# Tuning a minibinder against a STAS domain-containing protein

The starting design is a 72-residue minibinder aimed at a STAS domain-containing protein.

Target: MVTKKISNDEAFTIERHGDVTVITATPALEKLSFRLEEQAADLILEPIRRQDAPLIVFDLSRVNYFGSMFLALLIRTWKLATASGGSMAISGVTARTRELLRVTSLDIVWPIYDTRSEAVAALELD

Starting binder: DDEIEYYEELFLAIYSELLREGKGEEDAEKVLKEYRKDIKEMKEKGASDEEFLKVYKYYNRILIRIWIKSIQ

Modelled complex:
Amino acid sequence: MVTKKISNDEAFTIERHGDVTVITATPALEKLSFRLEEQAADLILEPIRRQDAPLIVFDLSRVNYFGSMFLALLIRTWKLATASGGSMAISGVTARTRELLRVTSLDIVWPIYDTRSEAVAALELD
Amino acid sequence: DDEIEYYEELFLAIYSELLREGKGEEDAEKVLKEYRKDIKEMKEKGASDEEFLKVYKYYNRILIRIWIKSIQ
Repeated sequence: MVTKKISNDEAFTIERHGDVTVITATPALEKLSFRLEEQAADLILEPIRRQDAPLIVFDLSRVNYFGSMFLALLIRTWKLATASGGSMAISGVTARTRELLRVTSLDIVWPIYDTRSEAVAALELD
Repeated sequence: DDEIEYYEELFLAIYSELLREGKGEEDAEKVLKEYRKDIKEMKEKGASDEEFLKVYKYYNRILIRIWIKSIQ
């Protein structure tokens, strides 16, 4: 199993599925609340800055919570991707993580799919 | 308590990003001014945690909308 390590105790894994980058939040992220370091954020953001029309899926299926700094990172990623002509989708939300998105109305900004495979397929058709 | 801190920190994170980007700064400053005024009035009235949380969520939605529009 190949897992890309990041500075925040493997808070994310990053995989390529064709032209789509799938970023999976790990359970370690639940303990990082507002302590997500900029170095960890750069591991996600820097590759996207280098892509034309990046296609991003954030897979949240392994967590039941995430901190405010991660929510801000989702918005940063989405703004960066869309500014470059790309797009972003979310997959695998729980009732609680969907509520975190709903309170801020981000659940209507980002398409949400039950599984990462559905999200990847949807973004590849665009 | 944890929920209030969550939305306080989220507001600051988004506001900081708006300032860093330099877009929507004027609108964000108006929101911050209104936010501070409402919080001060609620403290003077002795508002409950539930009332504070409602206001924190409201202002986060507004600030996020400003941040999202700045991408234009």

The binder presents its first and third helices to a largely helical site. Its Tyr6, Leu10, Ile64 and Trp67 lie against a surface including the target's Leu71, Ile75 and Leu100, while its Glu17 and Glu21 pair with the target's Arg76 and Lys79.

All structures and binding outcomes here are computed, not measured. Each step mutates the current lead, the best binder so far, and is compared with it.

## Step 1

Is binding predicted to be tighter or looser after Y6F/I68M?

Prediction: Tighter. Losing the hydroxyl at position 6 costs a hydrogen bond to the target's Phe66 backbone and contact with Tyr65, but the ring gains Leu71. Met68 keeps the target's Trp78 and adds Leu106 and Val109. Better hydrophobic packing probably helps, though neither mutation is tested alone. Both are carried forward.

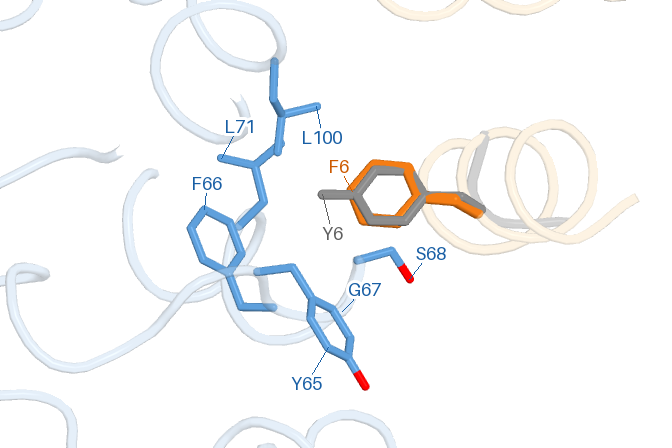
Y6F (old side chain gray, new orange) beside target residues in blue, including Phe66, Leu71 and Leu100. In every panel, a dashed line is a polar contact in that particular model; only those that persist from model to model count as bonds in the text.

## Step 2

Does E17L reduce modelled binding?

Prediction: Yes, sharply, and no reliable complex emerges. Glu17, on helix 1, forms a salt bridge with the target's Arg76, which uncharged leucine cannot replace.

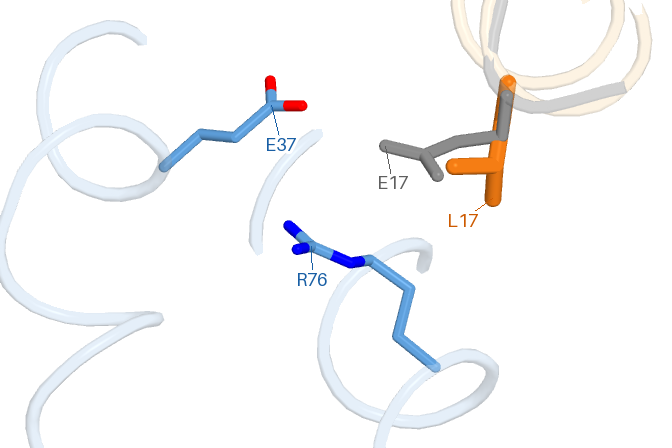
E17L overlaid on the earlier pose, with target Glu37 and Arg76.

## Step 3

Classify the computed effect of I14M on binding as increased, decreased or unchanged.

Prediction: Greatly decreased, leaving the pose uncertain. Ile14, on helix 1, has no consistent target contact at this stage, so the contacts offer no explanation.

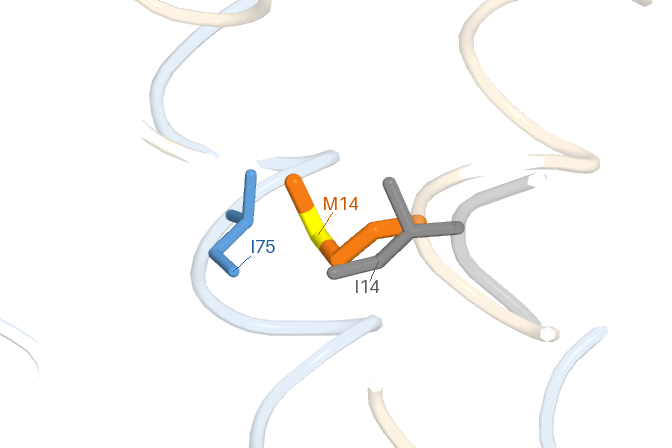
I14M near target Ile75.

## Step 4

Should we expect tighter or looser binding after R61E/S70L?

Prediction: Much looser, with no dependable pose. On helix 3, Arg61 hydrogen-bonds to the target's Val103 backbone and Ser70 to its Lys79. Neither replacement suits its bond, and either could be responsible.

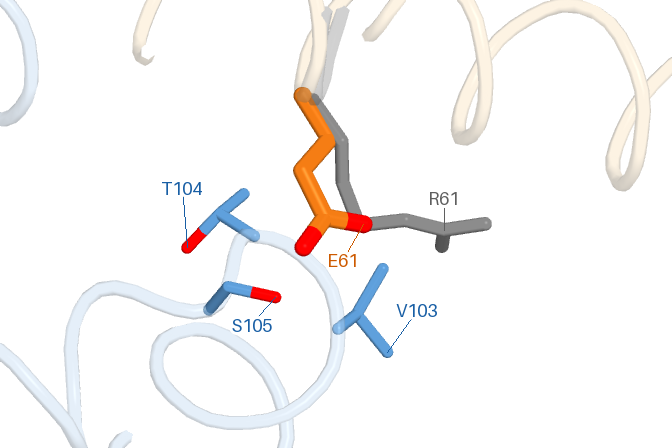
R61E overlaid on the earlier pose, with target Val103, Thr104 and Ser105.

## Step 5

Does F6L weaken predicted binding?

Prediction: Yes, greatly, and the model cannot place the binder reliably. Phe6 covers the target's Gly67, Ser68, Leu71 and Leu100. Leucine is also hydrophobic, so the ring's size and flatness probably matter.

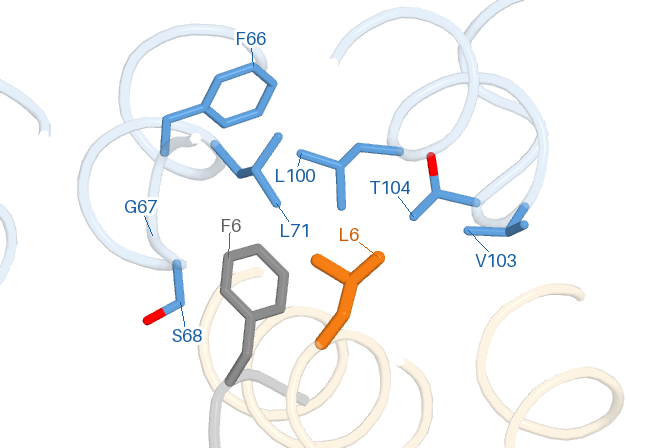
F6L among target Gly67, Ser68, Leu71 and Leu100.

## Step 6

Does L10E/I64A leave modelled binding increased, decreased or unchanged?

Prediction: Greatly decreased, without a convincing complex. Leu10 rests on the target's Ser68 and Leu71, and Ile64 on its Ile75, Thr104 and Leu106. Burying a charge and shortening a side chain could each spoil this packing.

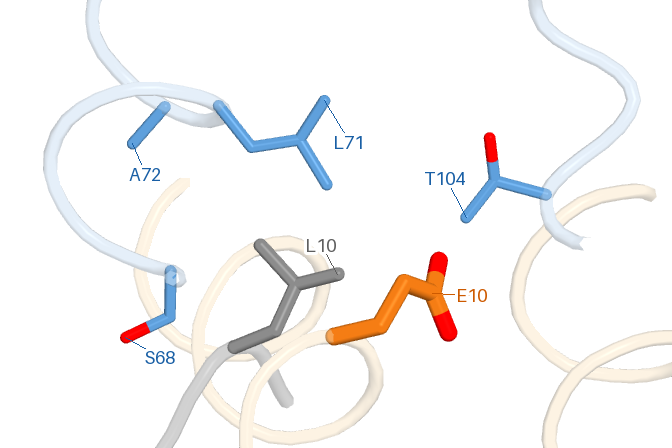
L10E near target Ser68, Leu71 and Ala72.

## Step 7

Is computed binding tighter or looser after R61Y?

Prediction: Far looser, with the pose unresolved. Changing Arg61 alone is therefore enough. A rigid ring probably cannot reproduce its bond to the target's Val103 backbone and its fit along Thr104 and Ser105.

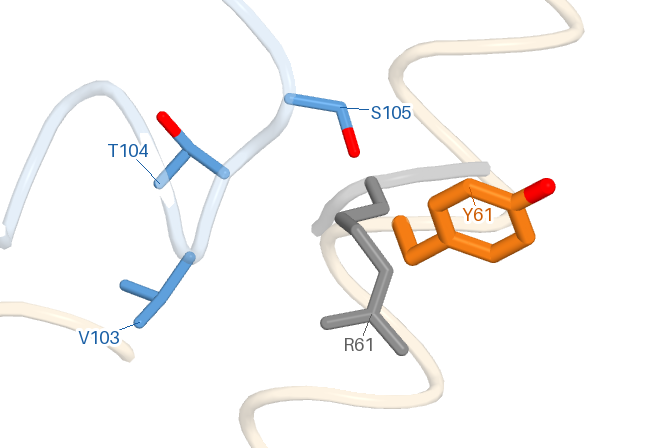
R61Y beside target Val103, Thr104 and Ser105.

## Step 8

Is R61S/S70Y expected to reduce binding?

Prediction: Yes, severely, and no trustworthy pose remains. Serine is probably too short to reach the target's Val103, while tyrosine may be too bulky beside its Lys79. Their effects cannot be separated.

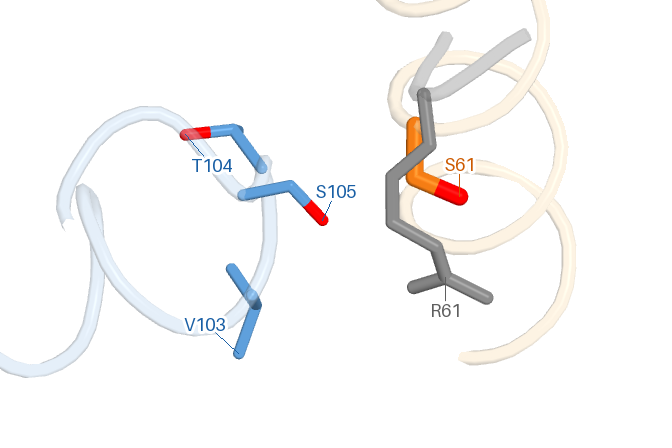
R61S beside target Val103, Thr104 and Ser105.

## Step 9

Classify the predicted effect of Q72N on binding.

Prediction: Essentially unchanged. Gln72, the binder's last residue, has no lasting target contact, and the shorter asparagine only grazes the target's Lys79 and Ala83. The current lead keeps glutamine.

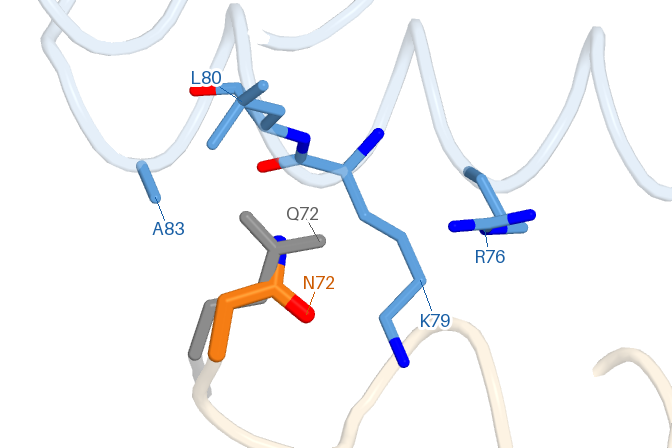
Q72N near target Lys79 and Ala83.

## Step 10

Tighter or looser modelled binding after E21I?

Prediction: Much looser, with no settled pose. Isoleucine removes helix 1's salt bridge to the target's Lys79, suggesting that this charge pair matters too.

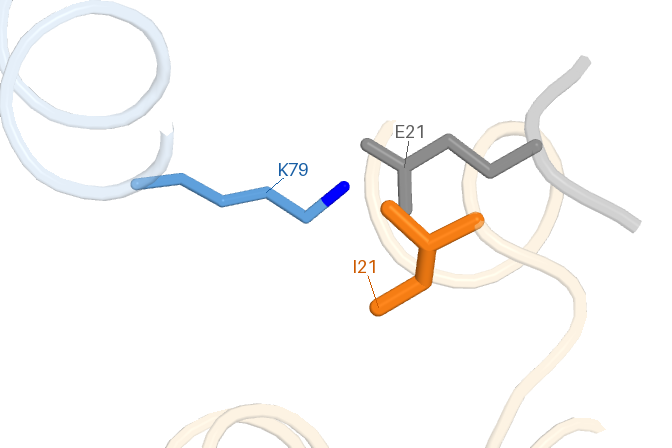
E21I opposite target Lys79.

## Step 11

Does R61M/M68L reduce computed binding?

Prediction: Yes, it reduces it. Met61 loses the bond to the target's Val103 and only brushes Ser105. Leu68 retains the target's Trp78 but gives up Leu106 and Val109. Both losses may contribute.

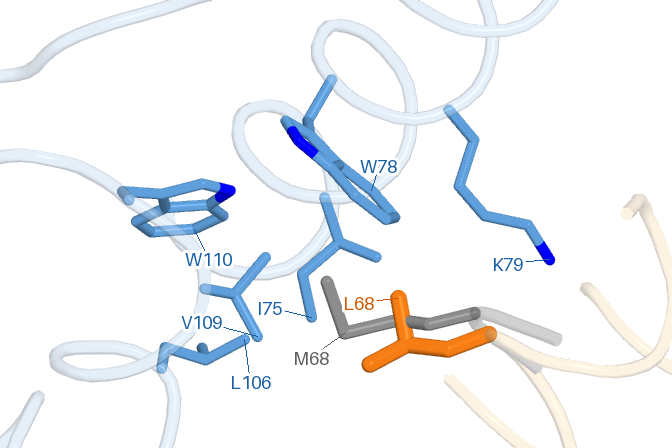
M68L near target Trp78, Leu106 and Val109.

## Step 12

Is binding expected to be increased, decreased or unchanged by W67Y?

Prediction: Greatly increased. On helix 3, tyrosine preserves tryptophan's packing against the target's Ile75, Arg76 and Lys79, and the backbone hydrogen bond with Lys79. The binder's Leu10 gains the target's Ala72. The smaller ring may allow closer seating, though the contacts explain little of so large a gain. Tyr67 joins the current lead.

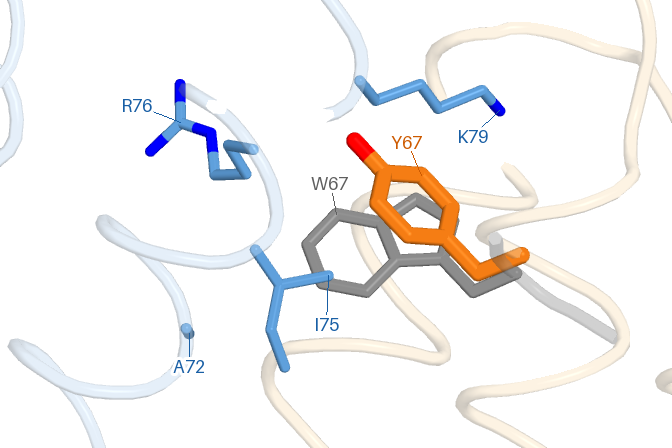
W67Y against target Ile75, Arg76 and Lys79.

## Step 13

Is predicted binding tighter or looser after A13I?

Prediction: Looser. Ala13, on helix 1, just grazes the target's Met69 and Ala72. Isoleucine presses on both and on Ser68, but the binder's Leu10 loses Ala72. The added bulk may wedge the surfaces apart.

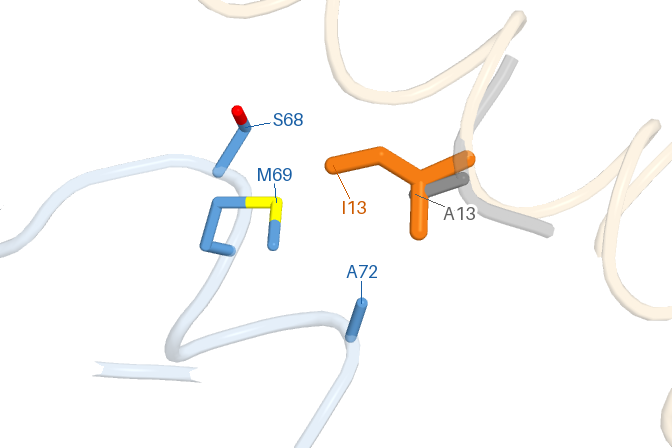
A13I facing target Ser68, Met69 and Ala72.

## Step 14

Does E17W weaken modelled binding?

Prediction: Yes, greatly. Tryptophan still lies against the target's Arg76, but the salt bridge disappears. The binder's Ile14, Arg61 and Tyr67 also lose interactions. As with leucine, hydrophobic bulk seems a poor substitute for charge.

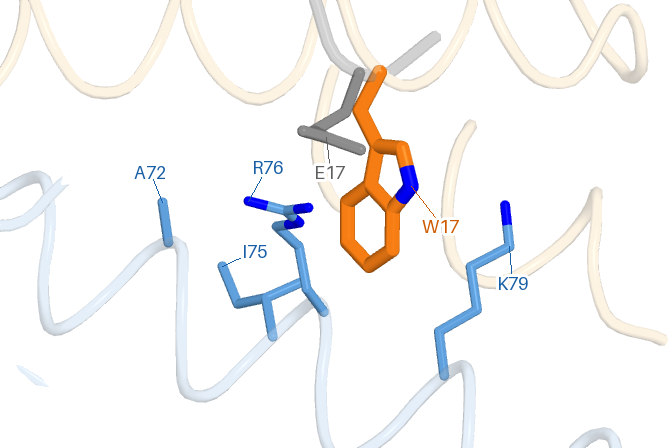
E17W near target Ile75, Arg76 and Lys79.

## Step 15

Classify the computed effect of E17R/Y67F on binding.

Prediction: Greatly decreased, with no credible pose. Arg17 would replace attraction to the target's Arg76 with repulsion. Earlier results at position 17 make this a plausible cause, so the value of the binder's Tyr67 hydroxyl remains unknown.

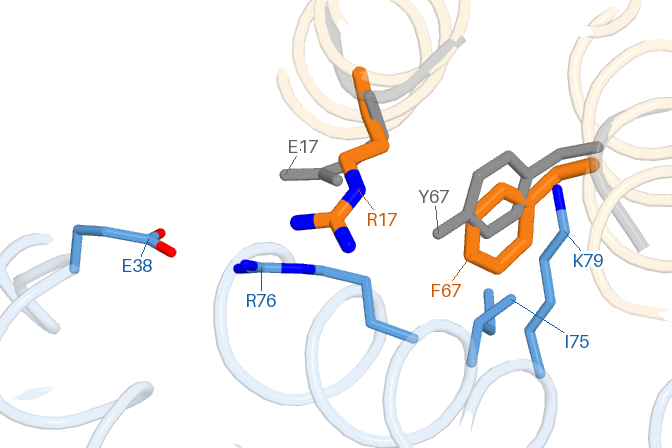
E17R/Y67F overlaid on the earlier pose, with target Glu38, Ile75, Arg76 and Lys79.

## Step 16

Should binding be tighter or looser in the model after Y7I/E17P?

Prediction: Far looser, and the binder's placement is uncertain. Isoleucine removes a ring resting on the target's Leu100. Proline forfeits the Arg76 salt bridge and may distort helix 1, obscuring the effect of Y7I.

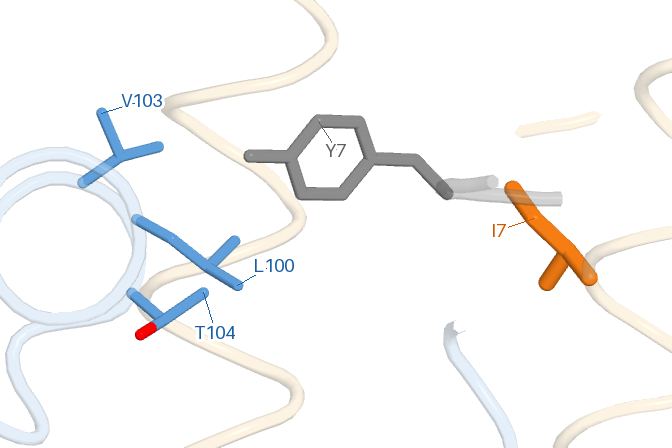
Y7I overlaid on the earlier pose, with target Leu100, Val103 and Thr104.

## Step 17

Is K69N expected to reduce binding?

Prediction: No, it increases it. Neither lysine nor asparagine at this helix 3 position steadily touches the target, so contacts do not explain the gain. Asn69 is carried forward.

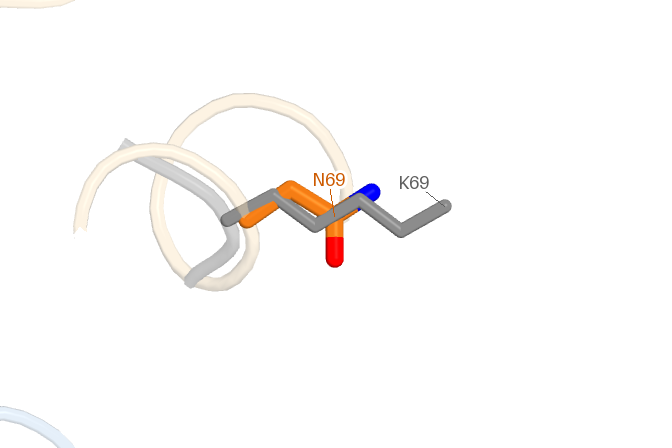
K69N, with no target residue close enough to draw.

## Step 18

Does A13I/S70A leave predicted binding increased, decreased or unchanged?

Prediction: Greatly decreased. Ile13 meets the target's Ser68 and Met69, while Ala70 cannot hydrogen-bond to its Lys79. The binder's Arg61 gains a bond to the target's Ser105, but its Leu10 and Ile14 lose Ala72, and the Glu17 salt bridge breaks. The drop exceeds that for A13I alone, hinting that Ser70 contributes, although the lead has since changed.

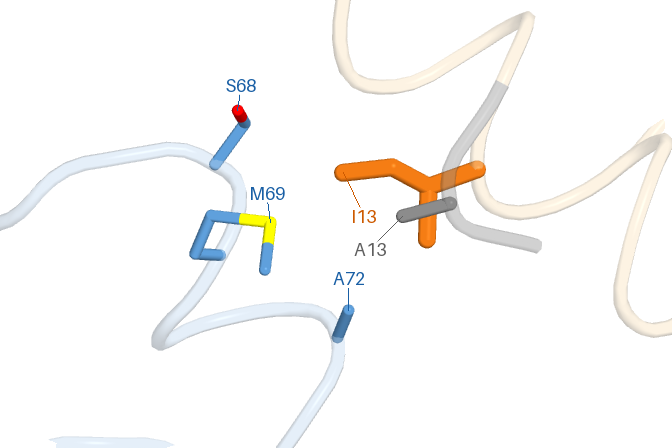
A13I beside target Ser68, Met69 and Ala72.

## What this target wants

The best design carries Y6F/W67Y/I68M/K69N. It has a confidently modelled interface and is predicted to bind far better than the start.

Final binder: DDEIEFYEELFLAIYSELLREGKGEEDAEKVLKEYRKDIKEMKEKGASDEEFLKVYKYYNRILIRIYMNSIQ

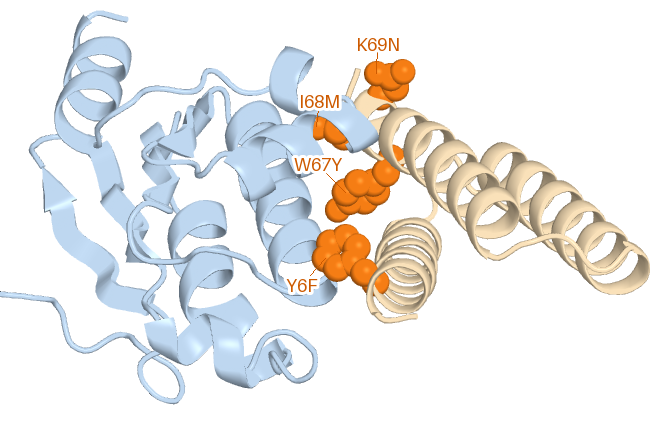
The final complex, with the target pale blue, the binder pale orange and the changed side chains as orange spheres.

The predictions favor closely fitted hydrophobic packing. On binder helix 1, that means an aromatic ring at position 6 over the target's Leu71 and Leu100, Leu10 against Leu71 and Ala72, a small residue at 13, and Ile14, which finally rests on Ala72 and Ile75. On helix 3, they favor Tyr67 over tryptophan against the target's Ile75, Arg76 and Lys79, with Ile64 on Ile75 and Met68 reaching Trp78, Leu106 and Val109. Asn69 helps for reasons unknown.

They also favor keeping the polar anchors: acidic residues at binder positions 17 and 21 for the target's Arg76 and Lys79, Arg61 for its Val103 backbone, and probably Ser70 for Lys79. Support for binder positions 7, 10, 64, 68 and 70 comes only from paired mutations. The modelled results argue against trading these anchors for hydrophobic side chains, swapping the ring at 6 for leucine, or adding bulk at 13.